Designing an antibody Fv against a Mycobacteriaceae ribonuclease

Target ribonuclease: MRMLMATALMCGLIVGCTPAGECSLAKLPPEVAATVDLIEAGGPFPHPRNDGTTFGNYEGRLPAHERGYYREYTVPTPGLRHRGTRRIVAGGDPPDFYYTDDHYESFCQIGIA

Starting binder, with VH and VL each numbered sequentially: VH: QVQLQQSGSEMARPGASVKLPCKASGDISSIKQLHWVKQRHGHGPEWIGNIIAVLNFYNYAEKFKNKVTLTVDRSSRTVYMHLSRLTSEDSAVYYCTRPKKYRPFAYWGQGTSLTVSS VL: DILMTQTPLSLPVSLGDQASISCRSSQNLLHSGGYNSLEWYLQRPGQSPKLLIYKASKRASGVPDRFSGSGSGTDFTLKISRVEAEDLGIYYCFQYLGSPLTFGGGTKLEIK

Structure prediction before any mutation:
Amino acid sequence: MRMLMATALMCGLIVGCTPAGECSLAKLPPEVAATVDLIEAGGPFPHPRNDGTTFGNYEGRLPAHERGYYREYTVPTPGLRHRGTRRIVAGGDPPDFYYTDDHYESFCQIGIA
Amino acid sequence: QVQLQQSGSEMARPGASVKLPCKASGDISSIKQLHWVKQRHGHGPEWIGNIIAVLNFYNYAEKFKNKVTLTVDRSSRTVYMHLSRLTSEDSAVYYCTRPKKYRPFAYWGQGTSLTVSS
Amino acid sequence: DILMTQTPLSLPVSLGDQASISCRSSQNLLHSGGYNSLEWYLQRPGQSPKLLIYKASKRASGVPDRFSGSGSGTDFTLKISRVEAEDLGIYYCFQYLGSPLTFGGGTKLEIK
């Protein structure tokens, strides 16, 4: 019982900040890499009303930054005619990229060597 | 480095259809996205549309939606632009282009000159 | 559609002159990544357009420093500090913030 408490404290992380894990483009769907390339090219985007809009990070799943730092982009899912649940959130210059396939419930940071 | 190979000249009659190739050579990774640009003699360039094969995304300017269809042959690394119901207004140079970071038209093919005449 | 309006339509110059070309967009071109999605191209006779300036102000590789781009939002300027013979041709501004991607009407830089 106390071991679980110590394990939570041994994460050593600030309460309210959930660090994203890392992920490799080689293990992600190929649409993720294509979307990263598109973000870096500046568009045009498949969902222009949604792509490039502010992501608020209100649930604190990504590192904290001022409003407007994070932008969200749709990662198309093959066979869907709607946006689905796959997204990239980008922030910074040069940008860091975060991928979600569960509509912002969890993220992994895309490793860029 | 990326090179985009296009046919140099194409001729067609009014009412016909034509299929213009754009083939990547050299740098294989450059085929992820291609744009097409039309330029009539004495006029400025016009963006036709783009294709992102991996995303199954085919995007066309409204004025070209009923004129142009883009297809891809991944085995030959060739994108084809199909033009239908040709008229003299389709006579133009057609460029394919490939983006690079921050630059949607970083690499240009040499252009295909299409002449539509009886 | 984002309308791109260039002025002047024709710009006669003498070699060595300064030249200034204006481009105005119907919408703000500031990209979500913090840069203006605006490029300048030069098209010499018989050639494809050649990139001069990207992100409104960045010179492309191999472009001489006599070319400079400035402006933001909806109002952009290309300047040539000392026109050389190789600079003659038609200049286009171009936006890639919104689909369809659109070019300006062009400015012909020509000898007086």
């Amino acid at each position: 019982m106390r071991m679980l408490m110590a394990t939570a404290l041994m994460c050593g992380l600030i309460v309210g900040c959930t660090p994203a894990g890392e992920c490799s483009l080689a293990k992600l769907p190929p649409e993720v890499a294509a979307t990263v390339d598109l973000i870096e090219a500046g568009g045009p985007f498949p969902h222009p009303r949604n792509d490039g809009t502010t992501f608020g990070n209100y649930e604190g799943r990504l590192p904290a930054h001022e409003r407007g730092y994070y932008r969200e982009y749709t990662v198309p899912t093959p066979g869907l005619r709607h946006r689905g649940t796959r997204r990239i959130v980008a922030g910074g210059d040069p940008p860091d990229f975060y991928y979600t396939d569960d509509h912002y419930e969890s993220f992994c940071q895309i490793g860029i060597a | 480095q990326v090179q985009l190979q296009q046919s140099g000249s194409e001729m067609a009659r009014p009412g016909a259809s034509v299929k213009l190739p754009c083939k990547a050579s050299g740098d294989i990774s450059s085929i992820k996205q291609l744009h097409w640009v039309k330029q009539r003699h004495g006029h400025g360039p016009e963006w036709i549309g783009n294709i992102i094969a991996v995303l199954n995304f085919y995007n066309y300017a409204e004025k070209f939606k009923n004129k142009v269809t883009l297809t891809v042959d991944r085995s030959s690394r060739t994108v084809y632009m199909h033009l239908s119901r040709l008229t003299s207004e389709d006579s133009a140079v057609y460029y394919c282009t490939r983006p690079k970071k921050y630059r949607p038209f970083a690499y240009w093919g040499q252009g295909t000159s299409l002449t539509v005449s009886s | 559609d984002i309308l791109m309006t260039q002025t002047p339509l024709s710009l006669p110059v003498s070699l060595g002159d300064q030249a200034s070309i204006s481009c105005r967009s119907s919408q703000n071109l500031l990209h979500s990544g913090g840069y203006n999605s605006l490029e300048w191209y030069l098209q010499r006779p018989g050639q494809s357009p050649k990139l001069l300036i990207y992100k409104a102000s960045k010179r492309a590789s191999g472009v001489p420093d006599r070319f400079s781009g400035s402006g933001s939002g909806t109002d952009f300027t290309l300047k040539i500090s000392r026109v050389e013979a190789e600079d003659l041709g038609i200049y286009y501004c171009f936006q890639y913030l919104g689909s369809p991607l659109t070019f300006g009407g062009g400015t012909k830089l020509e000898i007086k």

All structures and binding outcomes here are computer predictions, not measurements.

1. Q: If the VH F57M variant were made, would it lose grip on the target? A: Yes, its grip is predicted to loosen. In CDR-H2, VH F57 rests against target loop residues F45 and P46. Methionine keeps only P46, and VH V54 loses its packing with target E31. An aromatic ring probably covers this patch better than a flexible chain. The starting binder remains the parent sequence.

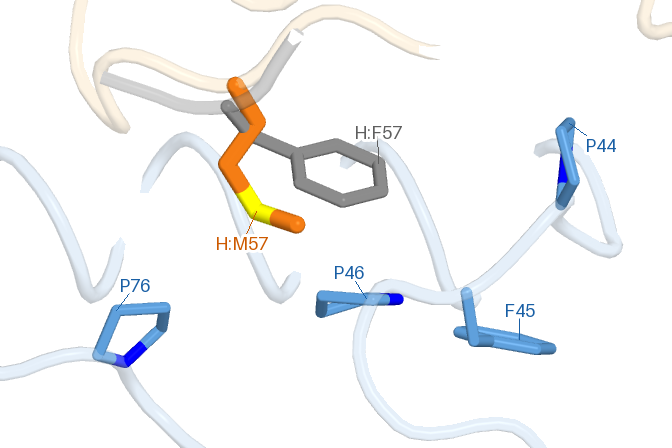
VH F57M beside target P44, F45, P46 and P76, with the old side chain gray, the new one orange and target residues blue. Dashes in these pictures mark polar contacts in a single prediction; the text counts only contacts that most of the models share.

2. Q: Would you expect VH I31T with VL Y35N, K58R and L101W to help this binder engage the target? A: Yes, they are predicted to help. VH T31 meets target helix residues P30, A33 and A34, where isoleucine has no stable contact. In CDR-L3, the larger VL W101 covers target G43 as well as P44. VL N35 only brushes target D93, and VL R58 makes no lasting contact. VH W47 and F57 also close on target P44, and VH P99 on A41, although VL S32 loses its hydrogen bond to target R71. Fuller packing may explain the gain, but no swap is isolated. All four enter the parent sequence.

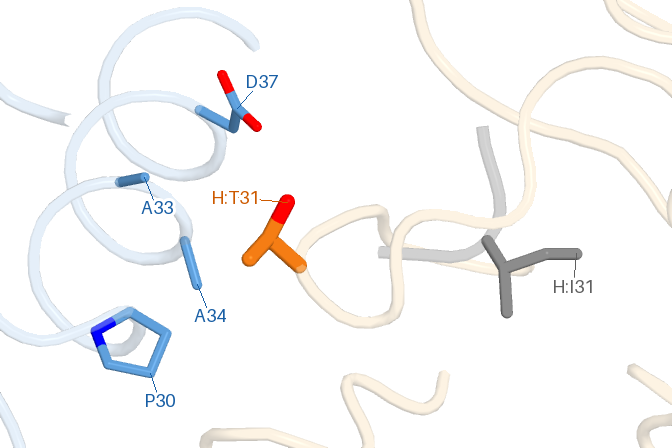
VH I31T near target P30, A33, A34 and D37, with the old binder laid onto the new pose.

3. Q: Is the VH N50S, L55F and F57S variant best classified as affinity-enhancing, affinity-reducing or neutral? A: Affinity-reducing, by prediction. VH position 50 grazes target P44 either way, and VH F55 adds target T35 to the leucine's contacts. VH S57, however, gives up the ring's packing across target P44, F45 and P46 and scarcely reaches P46. As in round 1, losing this ring is a plausible cause. The parent sequence stands.

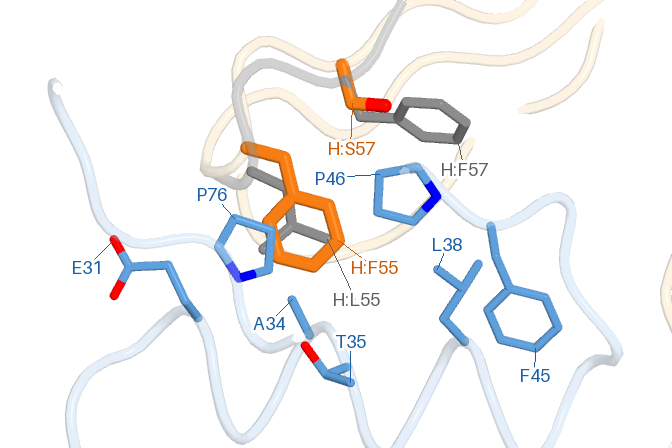
VH L55F and F57S with target E31, A34, T35, L38, F45, P46 and P76.

4. Q: Is the interaction likely to be reinforced by VL Y96N and S99D? A: Yes, the modelled interaction is reinforced. In CDR-L3, VL Y96 only skims target A41 and G42, whereas the smaller asparagine hydrogen-bonds to the A41 backbone. VL D99 comes just within reach of target P44. Elsewhere, VH Q33 gains hydrogen bonds with target D37 and VH I52 meets A34, while VH K101 and Y102 lose interactions with target E40, including the lysine's salt bridge. The new hydrogen bonds may outweigh those losses. Both swaps carry forward.

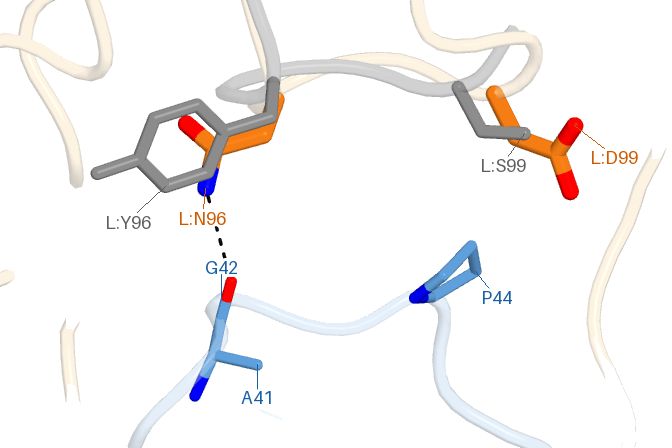
VL Y96N and S99D with target A41, G42 and P44.

5. Q: Does VH Q33N confer improved recognition of the target? A: Yes, predicted recognition improves. Shortening this CDR-H1 side chain trades hydrogen bonds with target D37 for faint contact with L38 and G43, and VH T31 loses its packing on the target helix. Meanwhile, VH K101 regains its salt bridge with target E40. That charge pair may contribute, but the contacts do not fully explain the gain. VH N33 joins the parent sequence.

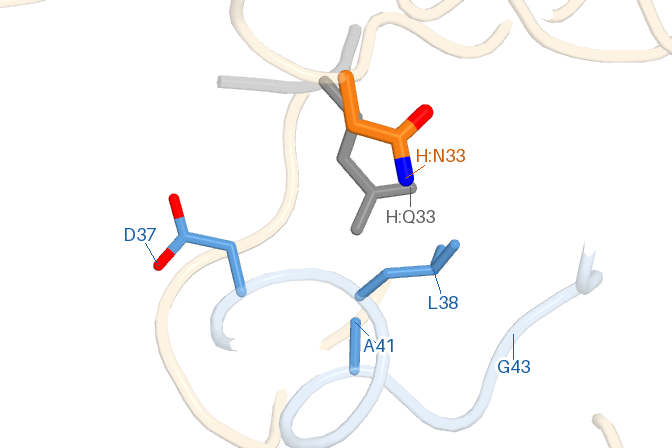
VH Q33N with target D37, L38, A41 and G43.

6. Q: How would VH K32N, H35F and P104Y with VL W101Y change the interaction? A: They would weaken it, according to the prediction. VH N32 loses the lysine's salt bridge to target D37, and VH position 35 stays marginal. VH Y104 hydrogen-bonds to the backbone of target G43, and VL Y101 to that of G42 while still covering G43 and P44. These new bonds apparently cannot offset the other changes, perhaps the lost charge or the smaller VL ring. None of the swaps is kept.

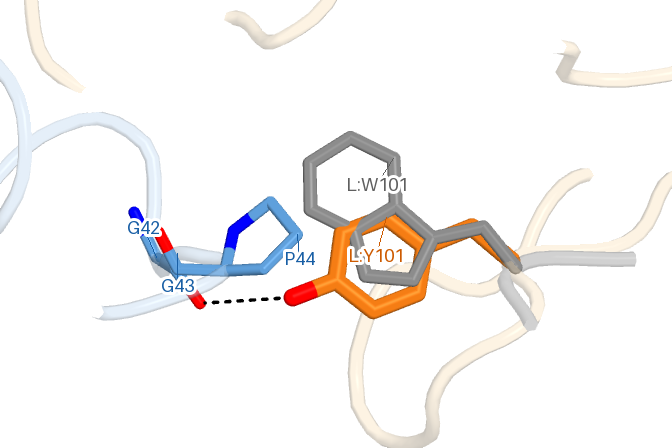
VL W101Y with target G42, G43 and P44.

7. Q: If a variant with VH K32I, Y102G and F105L plus VL S32G were made, would it lose grip? A: Yes, a looser grip is predicted. VH I32 cannot pair with target D37. In CDR-H3, VH G102 makes a backbone hydrogen bond with target E40 but lacks the ring that lies against E40 and P95. VH position 105 stays off the target, and VL G32 bonds to target R71 through its backbone. VH K101 also loses its bonds to target E40 and A41, and VL N35 its bond to D93, so the cost may be spread widely. The parent sequence is unchanged.

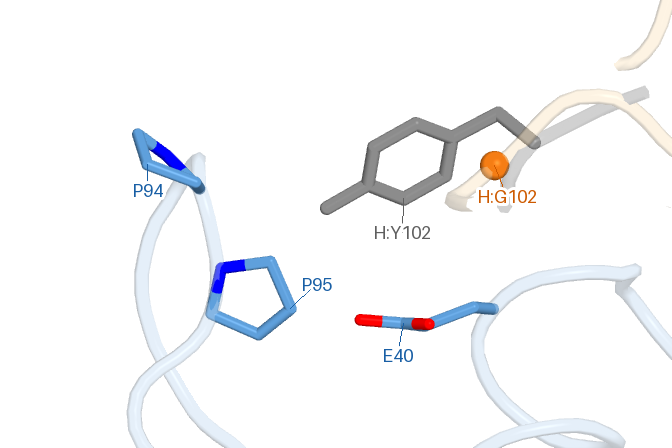
VH Y102G with target E40, P94 and P95.

8. Q: Would you expect VH L55I and Y102S with VL N35R and R58E to help engagement? A: No, they are expected to hinder it. Isoleucine at VH 55 misses target A34, and serine at VH 102 cannot replace the tyrosine's packing on target E40 and P95. The VL swaps remove a hydrogen bond and a salt bridge to target D93, whose negative charge presumably suits arginine at VL 58 better than glutamate. All four are discarded.

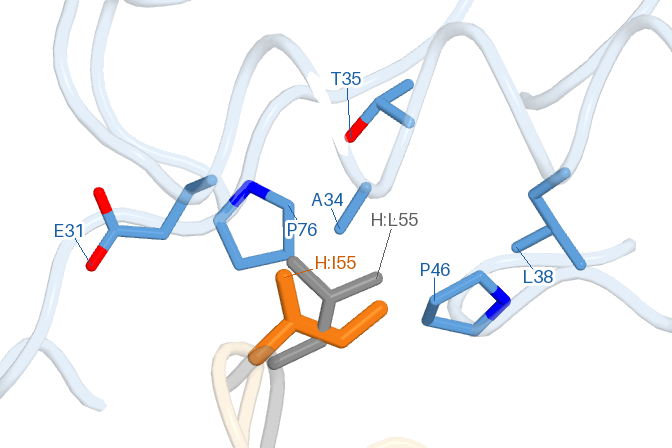
VH L55I with target E31, A34, T35, L38, P46 and P76.

9. Q: How would you classify VH L55F with K101N: affinity-enhancing, affinity-reducing or neutral? A: Affinity-reducing in the model. VH F55 again adds target T35 to E31, A34 and P76. VH N101 keeps the backbone hydrogen bond with target A41 but loses the lysine's packing and salt bridge with E40. The missing charge is a reasonable suspect, although the phenylalanine is never tested alone and may also cost something. Neither swap is retained.

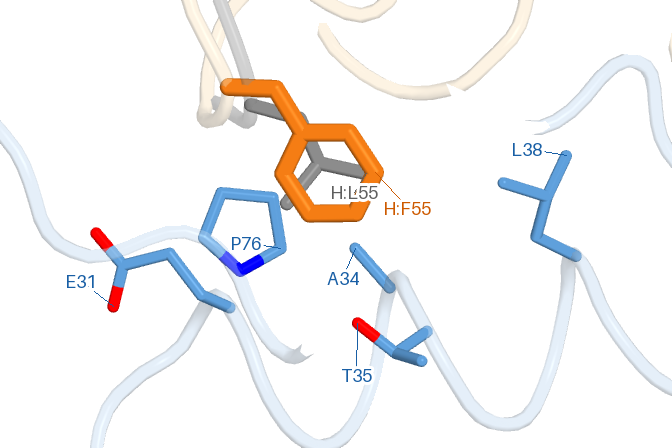
VH L55F with target E31, A34, T35, L38 and P76.

10. Q: Is the interaction likely to be reinforced by VH I52V with VL H31R and S32G? A: Yes, reinforcement is predicted. In CDR-L1, VL H31 has no stable contact, but the longer arginine lies against target G42 and hydrogen-bonds to its backbone, which glycine leaves accessible. VH V52 eases off target L38, and VL G32 gives up the serine's hydrogen bond to target R71. The arginine seems the likeliest contributor, though it is not isolated. All three swaps enter the parent sequence.

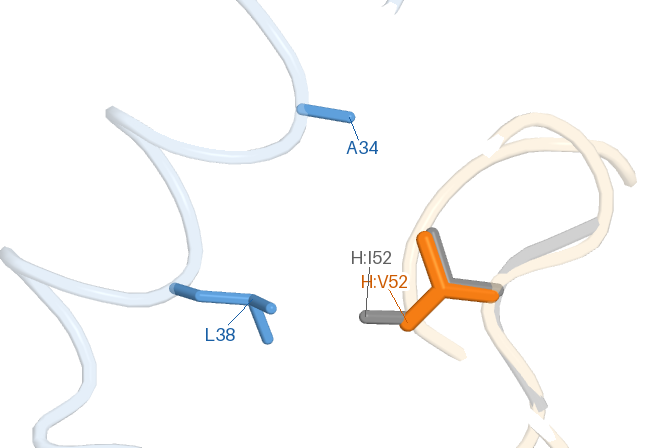
VH I52V with target A34 and L38.

11. Q: Do VH S30D and F105L confer improved recognition? A: No, computed recognition is about the same. Neither position, in CDR-H1 and CDR-H3 respectively, holds a contact with the target before or after, which probably explains the indifference. The parent sequence stays as it is.

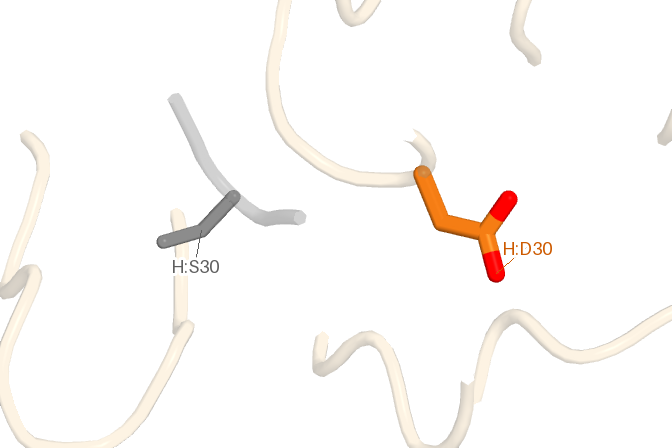
VH S30D, with the old binder laid onto the new pose and no target residue near enough to draw.

12. Q: How would VH P99M with VL R31S, N35K and R58H change the interaction? A: They are predicted to weaken it. VH M99 fits less closely against target A41, and VL S31 no longer reaches target G42. At target D93, VL K35 offers packing in place of a hydrogen bond, and VL H58 loses the salt bridge. The bonds from VH K101 to target E40 and A41, and from VL N96 to A41, also disappear. New contacts with target D37 and L38 apparently fail to compensate, and the swaps are dropped.

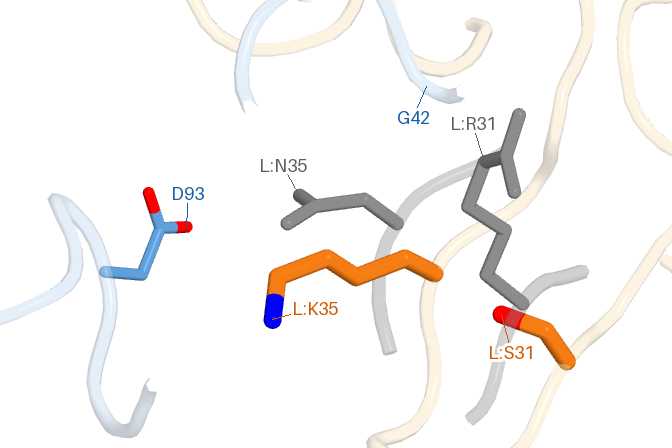
VL N35K and R31S with target G42 and D93.

13. Q: If the VH A106Y and VL G33N variant were made, would it lose grip? A: No, its predicted grip stays about the same. VH position 106 has no lasting contact with either side chain, and VL N33 loses only a glancing touch on target R71. VH K101 gains packing against target E40, without evident benefit. The parent sequence is retained.

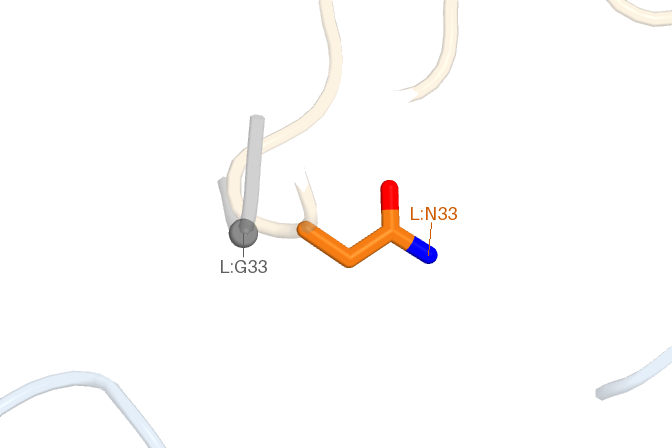
VL G33N, with no target residue near enough to draw.

14. Q: Would you expect VH N33W, V54K, N59V and K101F to help engagement? A: No, they are predicted to hinder it severely. In the parent sequence, VH N33 sits by target L38 and G43, VH V54 against P30, and VH N59 near P44, while VH K101 bonds with target E40 and A41. The variant cannot be placed reliably on the target, so its contacts are unknown. Crowding by tryptophan and loss of the salt bridge are only possibilities. Nothing carries forward.

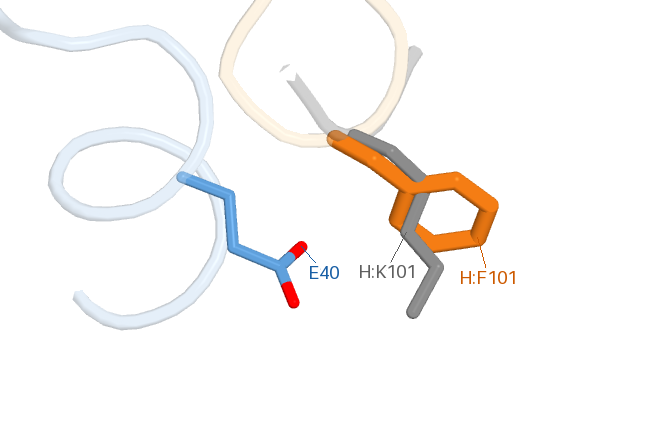
VH K101F near target E40, with the variant laid onto the earlier design's pose.

15. Q: Is VL G33Q with R58K affinity-enhancing, affinity-reducing or neutral? A: Roughly neutral, as computed. VL Q33 packs against target G92 and D93, where glycine only grazes R71. VL K58 keeps a positive charge yet loses the salt bridge to target D93. The gain and loss may cancel, or both may matter little. The parent sequence stands.

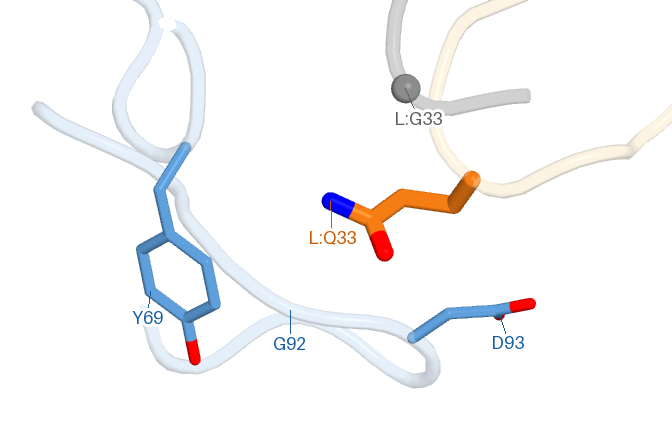
VL G33Q with target Y69, G92 and D93.

16. Q: Is the interaction likely to be reinforced by VH N56D? A: No, the modelled interaction is left much as it is. Although its CDR-H2 neighbours VH L55 and F57 lie on the target, neither asparagine nor aspartate makes a stable contact here. The swap is not adopted.

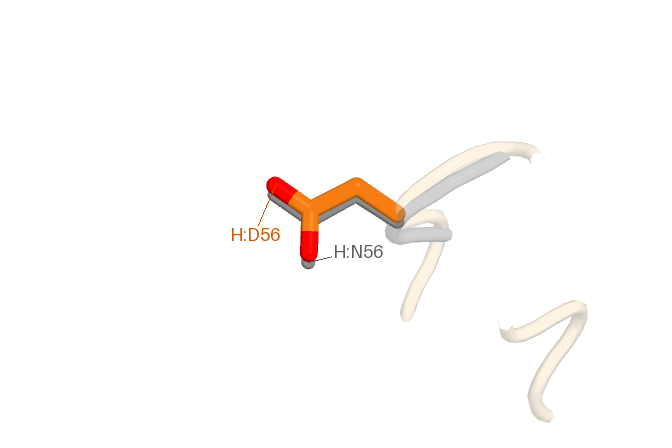
VH N56D, with no target residue near enough to draw.

The best design is the one from round 10, and its predicted binding is far better than that of the start. It carries VH I31T, Q33N and I52V with VL H31R, S32G, Y35N, K58R, Y96N, S99D and L101W.

Final sequence: VH: QVQLQQSGSEMARPGASVKLPCKASGDISSTKNLHWVKQRHGHGPEWIGNIVAVLNFYNYAEKFKNKVTLTVDRSSRTVYMHLSRLTSEDSAVYYCTRPKKYRPFAYWGQGTSLTVSS VL: DILMTQTPLSLPVSLGDQASISCRSSQNLLRGGGNNSLEWYLQRPGQSPKLLIYKASRRASGVPDRFSGSGSGTDFTLKISRVEAEDLGIYYCFQNLGDPWTFGGGTKLEIK

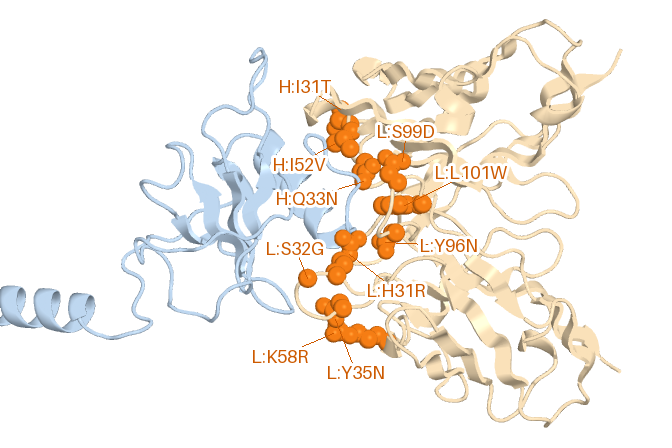
The final complex, with the target pale blue, the binder pale orange and side chains that differ from the start as orange spheres.

Against this target, the predictions favor aromatic cover for the loop from G43 to P46, supplied by VH W47, VH F57 and VL W101. The clearest evidence is for VH F57, where even methionine does worse. Beside that patch, they favor hydrogen-bonding side chains that reach the target backbone: VL N96 at A41 and VL R31 at G42. Aliphatic VH V54, L55 and P99 rest on the target's helical residues, and the ring of VH Y102 spans target E40 and P95.

The target's acidic residues appear to suit positive or polar partners: VH K101 for E40, and VL N35, K55 and R58 for D93. Individual salt bridges can be traded, however, as rounds 4 and 15 show. Both variants replacing VH K32 do worse, although they carry other swaps and its bridge to target D37 is not among the final contacts.

The predictions argue against removing the rings at VH 57 and 102, neutralizing VH K101, or stripping away the partners of target G42 and D93, with the caution that most of this evidence comes from combined swaps. Swaps confined to positions off the interface bring no predicted gain, and extra hydrogen bonds do not guarantee one.